The starting design is an 81-residue minibinder that lays two helices against its target, a bacterial nucleotidyltransferase domain-containing protein. All structures and changes in binding described here are computed, and none is confirmed by measurement.

Target: MGKEKALAEIGQKYNLDLIYLFGSQVTNGLRILQGEEISVSDPLTDLDVGVVTCVPLPPPAERSKLYAELAIVLSDLFEPFPVDLVFLEENHSVFQAEIFKGQCIYASSEEKKDNYELNILRRAADFRPFLELFLQEALEG

Starting design: SEEERERRIRRFRRIFYRIIRELVEELEADPDASEEDGERNYPVVRLLFRLEPYIIYSAVEADADDDEFEEIVLAVIEALQ

In silico complex, binder last:
């Protein structure tokens, strides 16, 4: 049946604030959460999942175990898809803003989601004029 | 047989996850691990999950058994380190 409770339990167990589906398989990921059985025609297709933790990520020496545990439990939840897990915090605000175009499937609170997205979108917008000037100068050179 | 192929994919995925769990437990337990080792090992773990569907697909196409699949995964881990 539906898997929303199991997803929320993962979010709570691993102290996550936000979980997103993004990339080409968002719709199929949502169908799986609703309890649908999905067949994957291309065996090399994965499901992109992004997460934000409640507290700062552990140092790299301690981060591998967190990554592996999350990737495995999320892959189990989203069978038959292998999950390509991303910690949003590791990525530039421009890439994080692209992840927001997907679907937020878990939030520890709506306030946390709104505040995080606003902060990241503001930082991405601040960067865009710099990127445009850089590209303009590169094309002129 | 598609059912046989899917059964093999699921079995290989279980083997893959077991190996990764053992790997990260070993990395965490290493008393000699430096901060630099952790920074080096973390991208390897991420890359392994990104490679998972390719490794499994290749093993199924090669008609590998469980022991051969495990050897392939261990070889990939060694090559990335």
């Amino acid at each position: 049946m539906g898997k929303e409770k199991a997803l929320a339990e993962i979010g709570q167990k691993y102290n996550l604030d936000l979980i997103y589906l993004f990339g080409s398989q968002v719709t199929n990921g949502l169908r799986i959460l609703q309890g649908e059985e999905i067949s994957v025609s291309d065996p090399l297709t994965d499901l992109d999942v992004g997460v934000v933790t409640c507290v700062p990520l552990p140092p790299p020496a301690e981060r591998s175990k967190l990554y592996a545990e999350l990737a495995i439990v999320l892959s189990d939840l989203f069978e038959p898809f292998p999950v390509d897990l991303v910690f949003l915090e590791e990525n530039h605000s421009v890439f994080q803003a692209e992840i927001f175009k997907g679907q937020c499937i878990y939030a520890s609170s709506e306030e946390k989601k709104d505040n995080y997205e606003l902060n990241i979108l503001r930082r991405a917008a601040d960067f865009r004029p710099f990127l445009e000037l850089f590209l303009q100068e590169a094309l002129e050179g | 047989s598609e059912e046989e192929r899917e059964r093999r994919i699921r079995r290989f995925r279980r083997i893959f996850y077991r190996i990764i769990r053992e790997l990260v437990e070993e990395l965490e337990a290493d008393p000699d691990a430096s901060e630099e080792d952790g920074e080096r090992n973390y991208p390897v773990v991420r890359l392994l999950f990104r490679l998972e569907p390719y490794i499994i697909y290749s093993a199924v196409e090669a008609d590998a058994d469980d022991d051969e699949f495990e050897e392939i995964v261990l070889a990939v881990i060694e090559a990335l380190q």

The binder's first two helices meet the target helix running through Ser64, Tyr67, Ala68 and Ile72. Binder helix 2 also reaches the target's loop residues Leu44 and Pro82, and salt bridges flank the contact. Each mutant is made from the best design so far, called the parent, and every replacement is in the binder.

## Mutant 1: N41L/R46E

Would N41L/R46E loosen the binder's grip on the target?

Result: Yes, the predicted grip is far weaker, and no reliable pose emerges. In helix 2, Asn41 only grazes target Ser64, while Arg46 rests on target Tyr67 and pairs with Glu90. Glutamate at 46 may repel that acid, though Leu41 could also contribute.

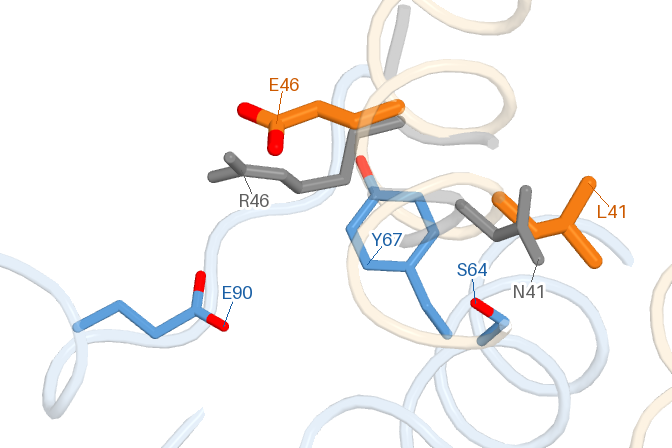
N41L/R46E is overlaid on the parent's pose near Ser64, Tyr67 and Glu90, with old side chains gray, new ones orange and target residues blue. In every panel, a dashed line is a polar contact in that particular model; the text goes by what most predictions agree on, which may be fewer bonds.

## Mutant 2: R14K/Y54R

Is the effect of R14K/Y54R on affinity positive, negative or null?

Result: Essentially null, as modelled. Lysine at 14 in helix 1 keeps the positive charge and the salt bridges to target Asp76 and Glu79. Arginine at 54 in helix 2 lies against target Leu44, as tyrosine does.

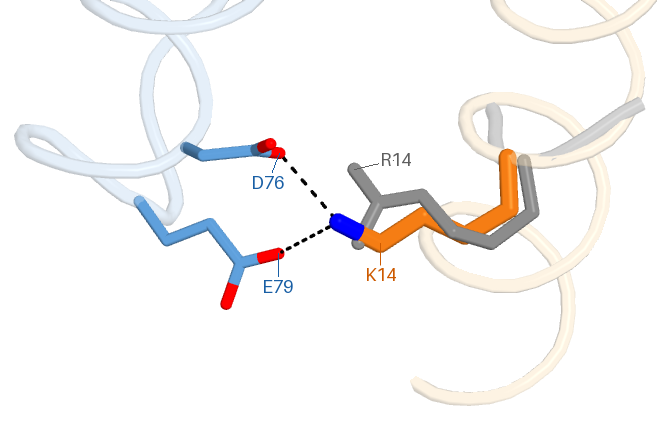
R14K is shown with target Asp76 and Glu79.

## Mutant 3: R46E/E52A

Is R46E/E52A a worse binder than the parent?

Result: Yes, it is predicted to be much worse and cannot be placed with confidence. The parent's Glu52, in helix 2, merely brushes target Pro82. R46E has now fared badly with two different partners, which strengthens the suspicion that an acid does not belong near target Glu90.

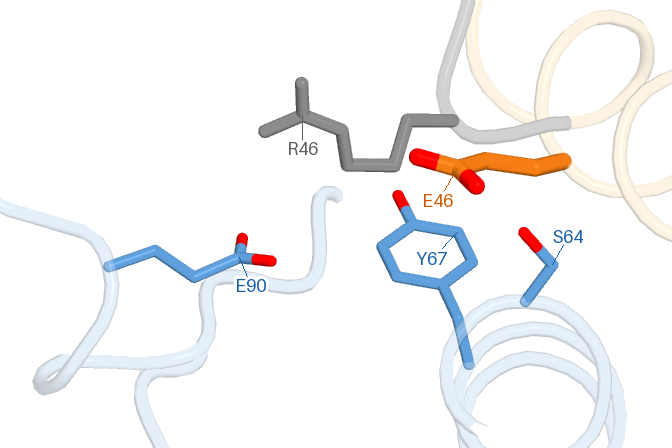
R46E is shown with target Ser64, Tyr67 and Glu90.

## Mutant 4: Y42M/Y57R

Would the binder lose its hold with Y42M/Y57R?

Result: Yes, its computed hold weakens greatly. Tyr42 in helix 2 nestles among target Arg63, Ser64, Tyr67 and Phe87 and hydrogen-bonds to Glu90. Methionine keeps the other neighbors but loses Glu90. Further along, Arg57 retains target Leu44 but gives up Pro43. Binder Tyr17 also loses its hydrogen bond to target Ser75, so several losses may add up.

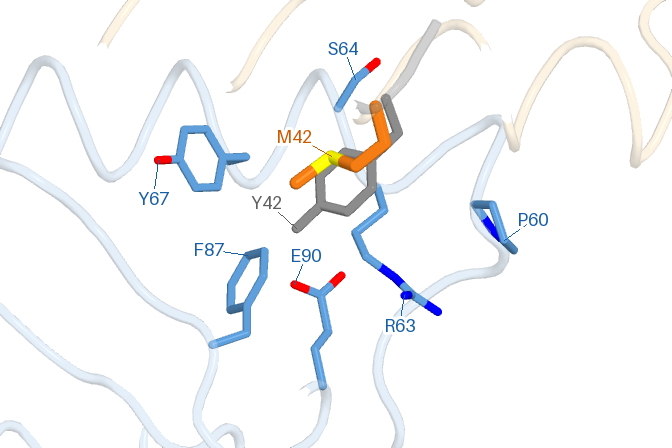
Y42M is shown with target Arg63, Ser64, Tyr67, Phe87 and Glu90.

## Mutant 5: R13L/R50Q

Does R13L/R50Q raise affinity, lower it or leave it alone?

Result: Predicted affinity drops sharply, with no dependable pose. Arg13 in helix 1 hydrogen-bonds to the backbone of target Pro80, and Arg50 in helix 2 pairs with target Asp84. Leucine cannot supply that hydrogen bond, and glutamine has no charge. Either loss could be responsible.

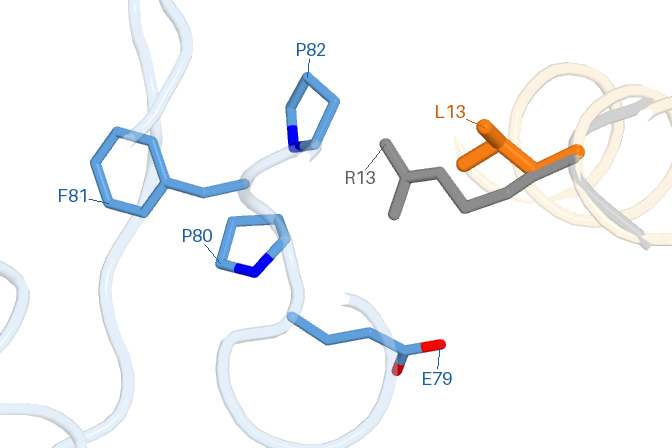
R13L is overlaid on the parent's pose near target Glu79, Pro80, Phe81 and Pro82.

## Mutant 6: Y17R/Y42F

Does Y17R/Y42F bind less well than the parent?

Result: Yes, far less well in the prediction. Phe42 keeps tyrosine's neighbors but lacks the hydroxyl that bonds to target Glu90. In helix 1, Arg17 stays against target Ile72 and trades Ser75 for a salt bridge to Asp76, while binder Arg14 loses its bridges. The missing Glu90 bond echoes mutant 4, though its effect is not isolated.

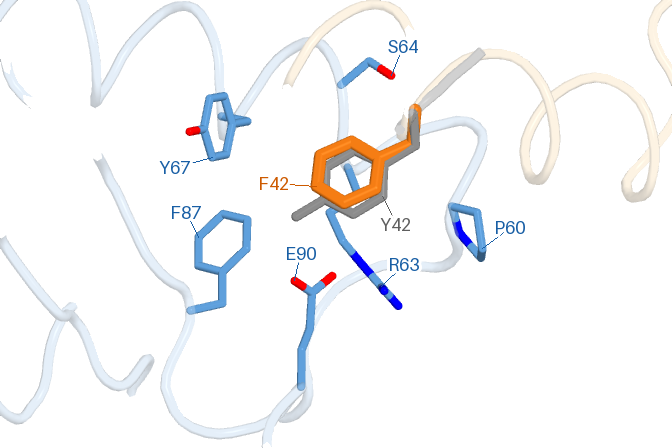
Y42F is shown with target Arg63, Ser64, Tyr67, Phe87 and Glu90.

## Mutant 7: Y17H/R46L

Would Y17H/R46L slacken the grip?

Result: No, the predicted grip tightens, and this mutant becomes the parent. His17 keeps target Ile72 but loses Ser75, while Leu46 keeps target Tyr67 without the Glu90 salt bridge. Leucine may suit that aromatic surface, but the contacts, which show only losses, do not explain the gain.

Binder Arg14 again loses its salt bridges. Those and the Ser75 bond thus look dispensable, which points to Phe42 or Arg17 itself as the trouble in mutant 6.

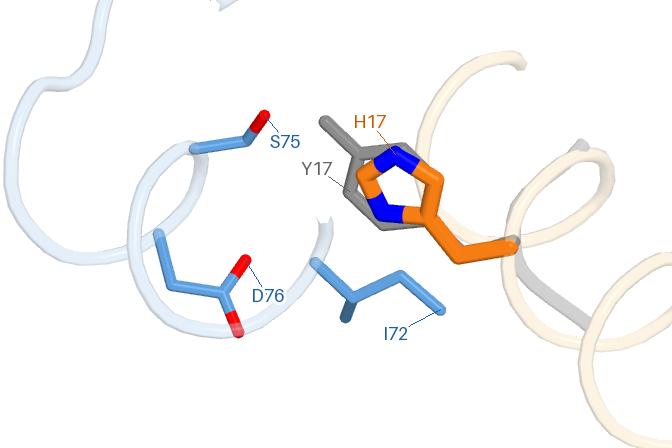
Y17H is shown with target Ile72, Ser75 and Asp76.

## Mutant 8: V24R/F49E

Is the effect of V24R/F49E on affinity positive, negative or null?

Result: Strongly negative by computation, and no trustworthy pose is found. Val24 in helix 1 fits against target Ser64, Lys65 and Ala68. Phe49 in helix 2 covers target Tyr67, Ala68, Ala71 and Ile72. Both replacements bring charge to a largely nonpolar patch, where shedding water is probably costly.

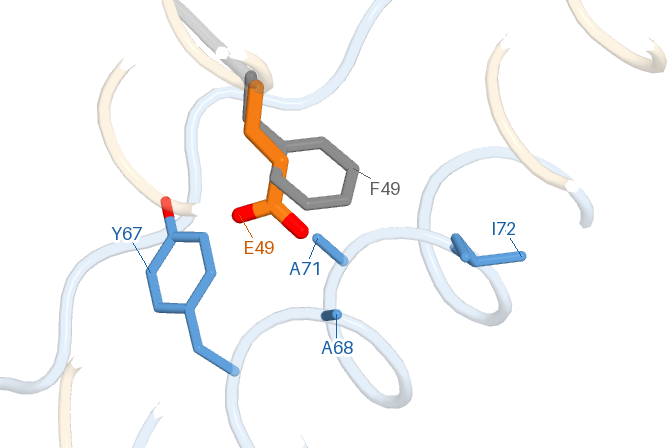
F49E is overlaid on the parent's pose near target Tyr67, Ala68, Ala71 and Ile72.

## Mutant 9: R21L/P43A

Is R21L/P43A a poorer binder than the parent?

Result: No, it is predicted to be better, and both replacements carry forward. Leu21 in helix 1 meets target Ile72 as arginine does, but offers a wholly nonpolar surface. Binder position 43 has no lasting target contact either way, though removing its proline may steady helix 2. Nearby contacts also shift, and neither replacement can be credited alone.

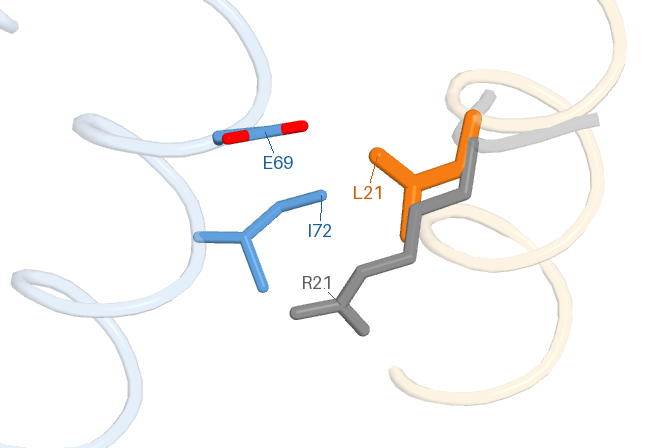
R21L is shown with target Glu69 and Ile72.

## Mutant 10: E26R/Y54P

Would E26R/Y54P cost the binder some of its grip?

Result: No, the modelled grip stays about the same, so the parent is kept. Position 26 in helix 1 makes no persistent target contact with either charge. Pro54 still touches target Leu44, which seems undemanding about its partner.

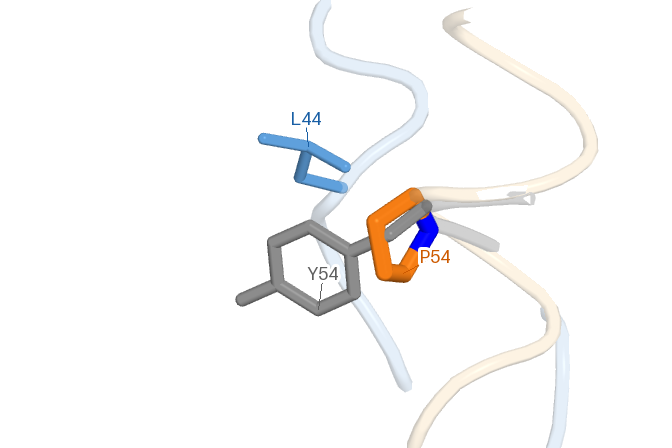
Y54P is shown with target Leu44.

## Mutant 11: V24Y/L46H

Does V24Y/L46H help affinity, hurt it or make no difference?

Result: It hurts predicted affinity. Tyr24 keeps target Ser64 and Lys65 but loses Ala68, and binder Glu25 loses its salt bridge to target Lys65. His46 stays beside target Tyr67 and adds a hydrogen bond to it. Tyrosine may be too bulky at 24, or histidine a poorer fit at 46.

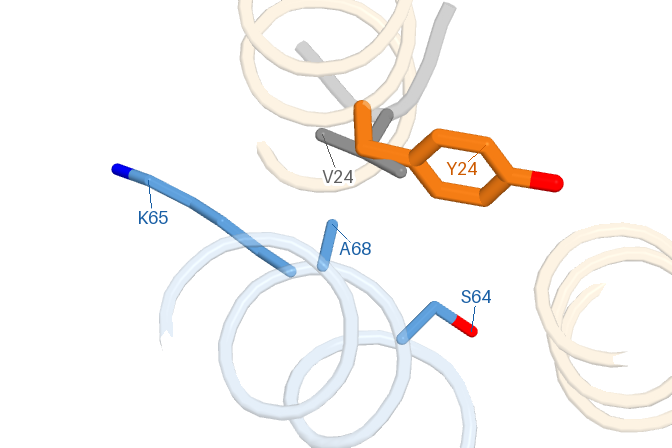
V24Y is shown with target Ser64, Lys65 and Ala68.

## Mutant 12: R5N/Y54F

Does R5N/Y54F bind more weakly than the parent?

Result: No, the two are predicted to be about equivalent. Asn5 in helix 1 gives up only a glancing contact with target Pro43. Phe54 keeps target Leu44, so tyrosine's hydroxyl appears unnecessary here.

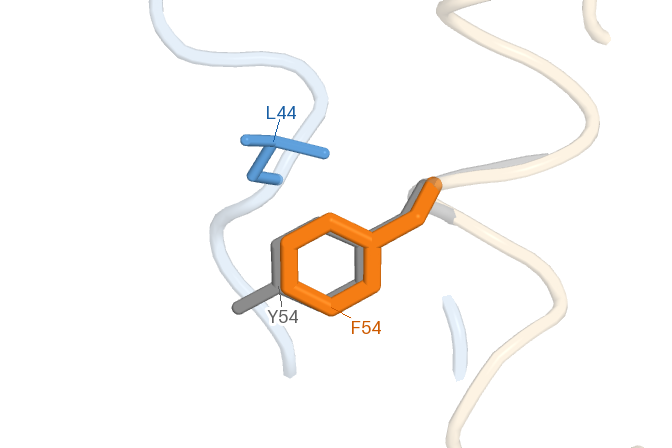
Y54F is shown with target Leu44.

## Mutant 13: E25Y/L46I

Would the grip weaken with E25Y/L46I?

Result: No, the expected grip is much the same. Glu25 in helix 1 pairs with target Lys65 but sits near the like-charged Glu69. Tyrosine gives up the salt bridge and hydrogen-bonds to Glu69 instead, perhaps an even trade. Ile46 preserves the nonpolar contact with target Tyr67.

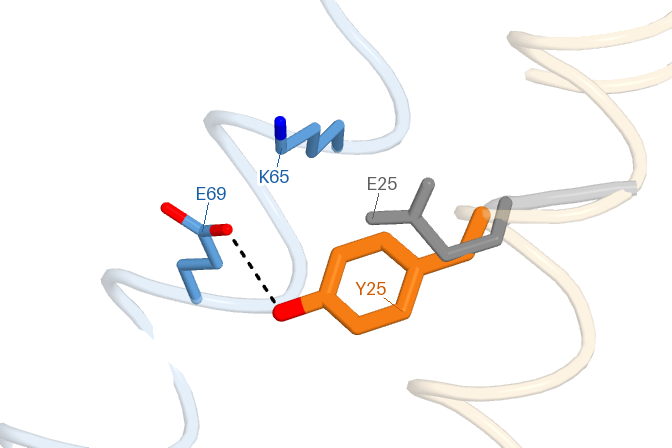
E25Y is shown with target Lys65 and Glu69.

## Mutant 14: I20T/V24P

Is the effect of I20T/V24P on affinity positive, negative or null?

Result: Roughly null in the prediction. In helix 1, Thr20 loses a faint contact with target Ala68. Pro24 also loses Ala68 but keeps target Ser64 and Lys65. Binder Glu25 lets go of Lys65, while binder Leu27 reaches target Ala61 and binder Asn41 bonds to target Ser64, possibly compensating. Similar losses occur in mutant 11, so they alone are unlikely to explain its decline.

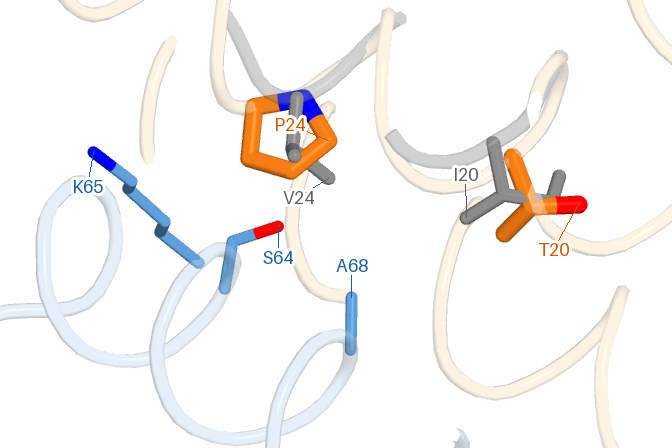
I20T/V24P is shown with target Ser64, Lys65 and Ala68.

## Mutant 15: E28L/L46K

Is E28L/L46K worse at binding than the parent?

Result: No, its computed binding is comparable. Leu28 in helix 1 exchanges a hydrogen bond to the backbone of target Lys65 for contact with Glu62. Lys46 lies along target Tyr67 and restores the Glu90 salt bridge, with no net gain for the pair.

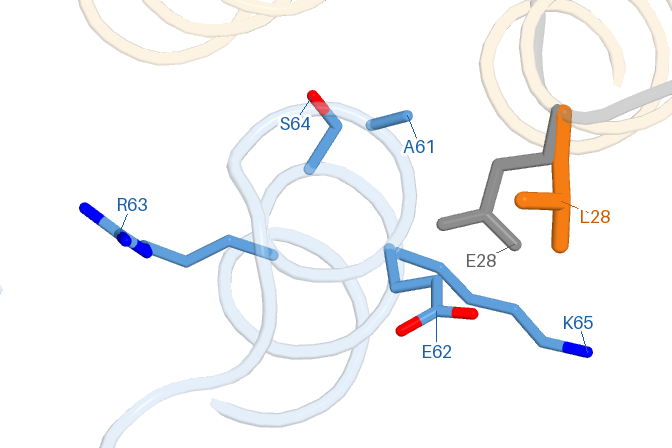
E28L is shown with target Ala61, Glu62, Arg63, Ser64 and Lys65.

## Mutant 16: E28A/Y42A

Would E28A/Y42A loosen the hold on the target?

Result: Yes, the predicted hold is far looser. Ala28 scarcely reaches target Lys65. Ala42 only skims target Pro60 and Ser64, giving up the ring's broad contact and the Glu90 bond. Since mutant 15 tolerates the loss of Glu28, Y42A is the likelier cause.

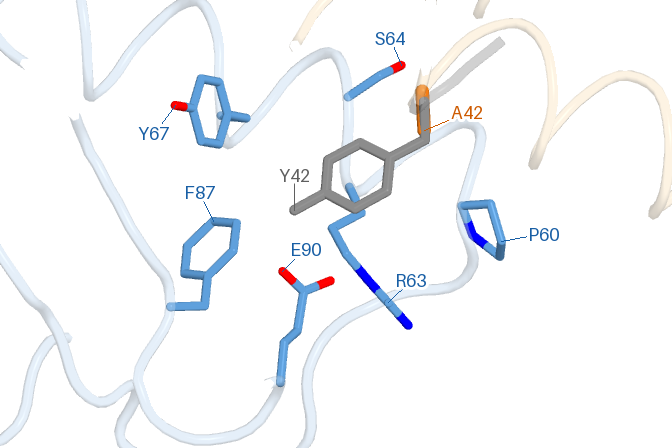
Y42A is shown with target Arg63, Ser64, Tyr67, Phe87 and Glu90.

## The best design

Mutant 9 is the best overall. It carries Y17H/R21L/P43A/R46L, has a confidently modelled interface and is predicted to bind better than the starting design.

Final design: SEEERERRIRRFRRIFHRIILELVEELEADPDASEEDGERNYAVVLLLFRLEPYIIYSAVEADADDDEFEEIVLAVIEALQ

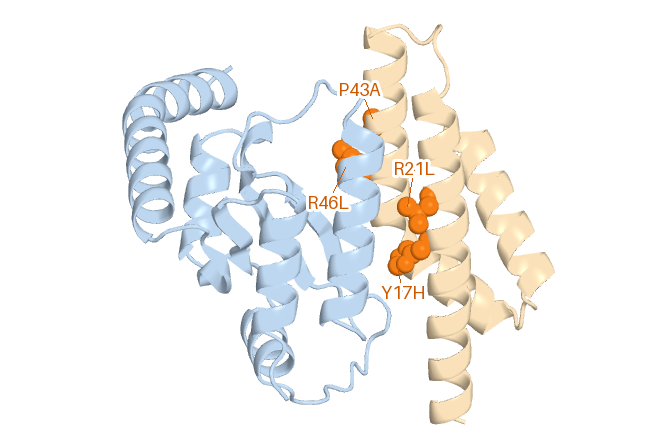
The final complex shows the target in pale blue, the binder in pale orange and the side chains that differ from the start as orange spheres.

## What this target wants

The predictions favor tyrosine at binder position 42, with its ring among target Arg63, Ser64, Tyr67 and Phe87 and its hydroxyl on Glu90. They also favor a largely nonpolar center: Phe49 across the target helix, a compact residue at 24, and Leu21 beside His17 against target Ile72. At binder position 46, leucine, isoleucine and lysine all appear to suit target Tyr67, so a salt bridge there seems optional.

At the edge, Arg13 and Arg50 are worth keeping for the target's Pro80 backbone and Asp84. Binder positions 25, 26, 28 and especially 54 appear more forgiving.

With the caution that every replacement is tested in a pair, the predictions argue against replacing Tyr42, placing an acid at 46, putting charges at 24 and 49, or removing the arginines at 13 and 50 together.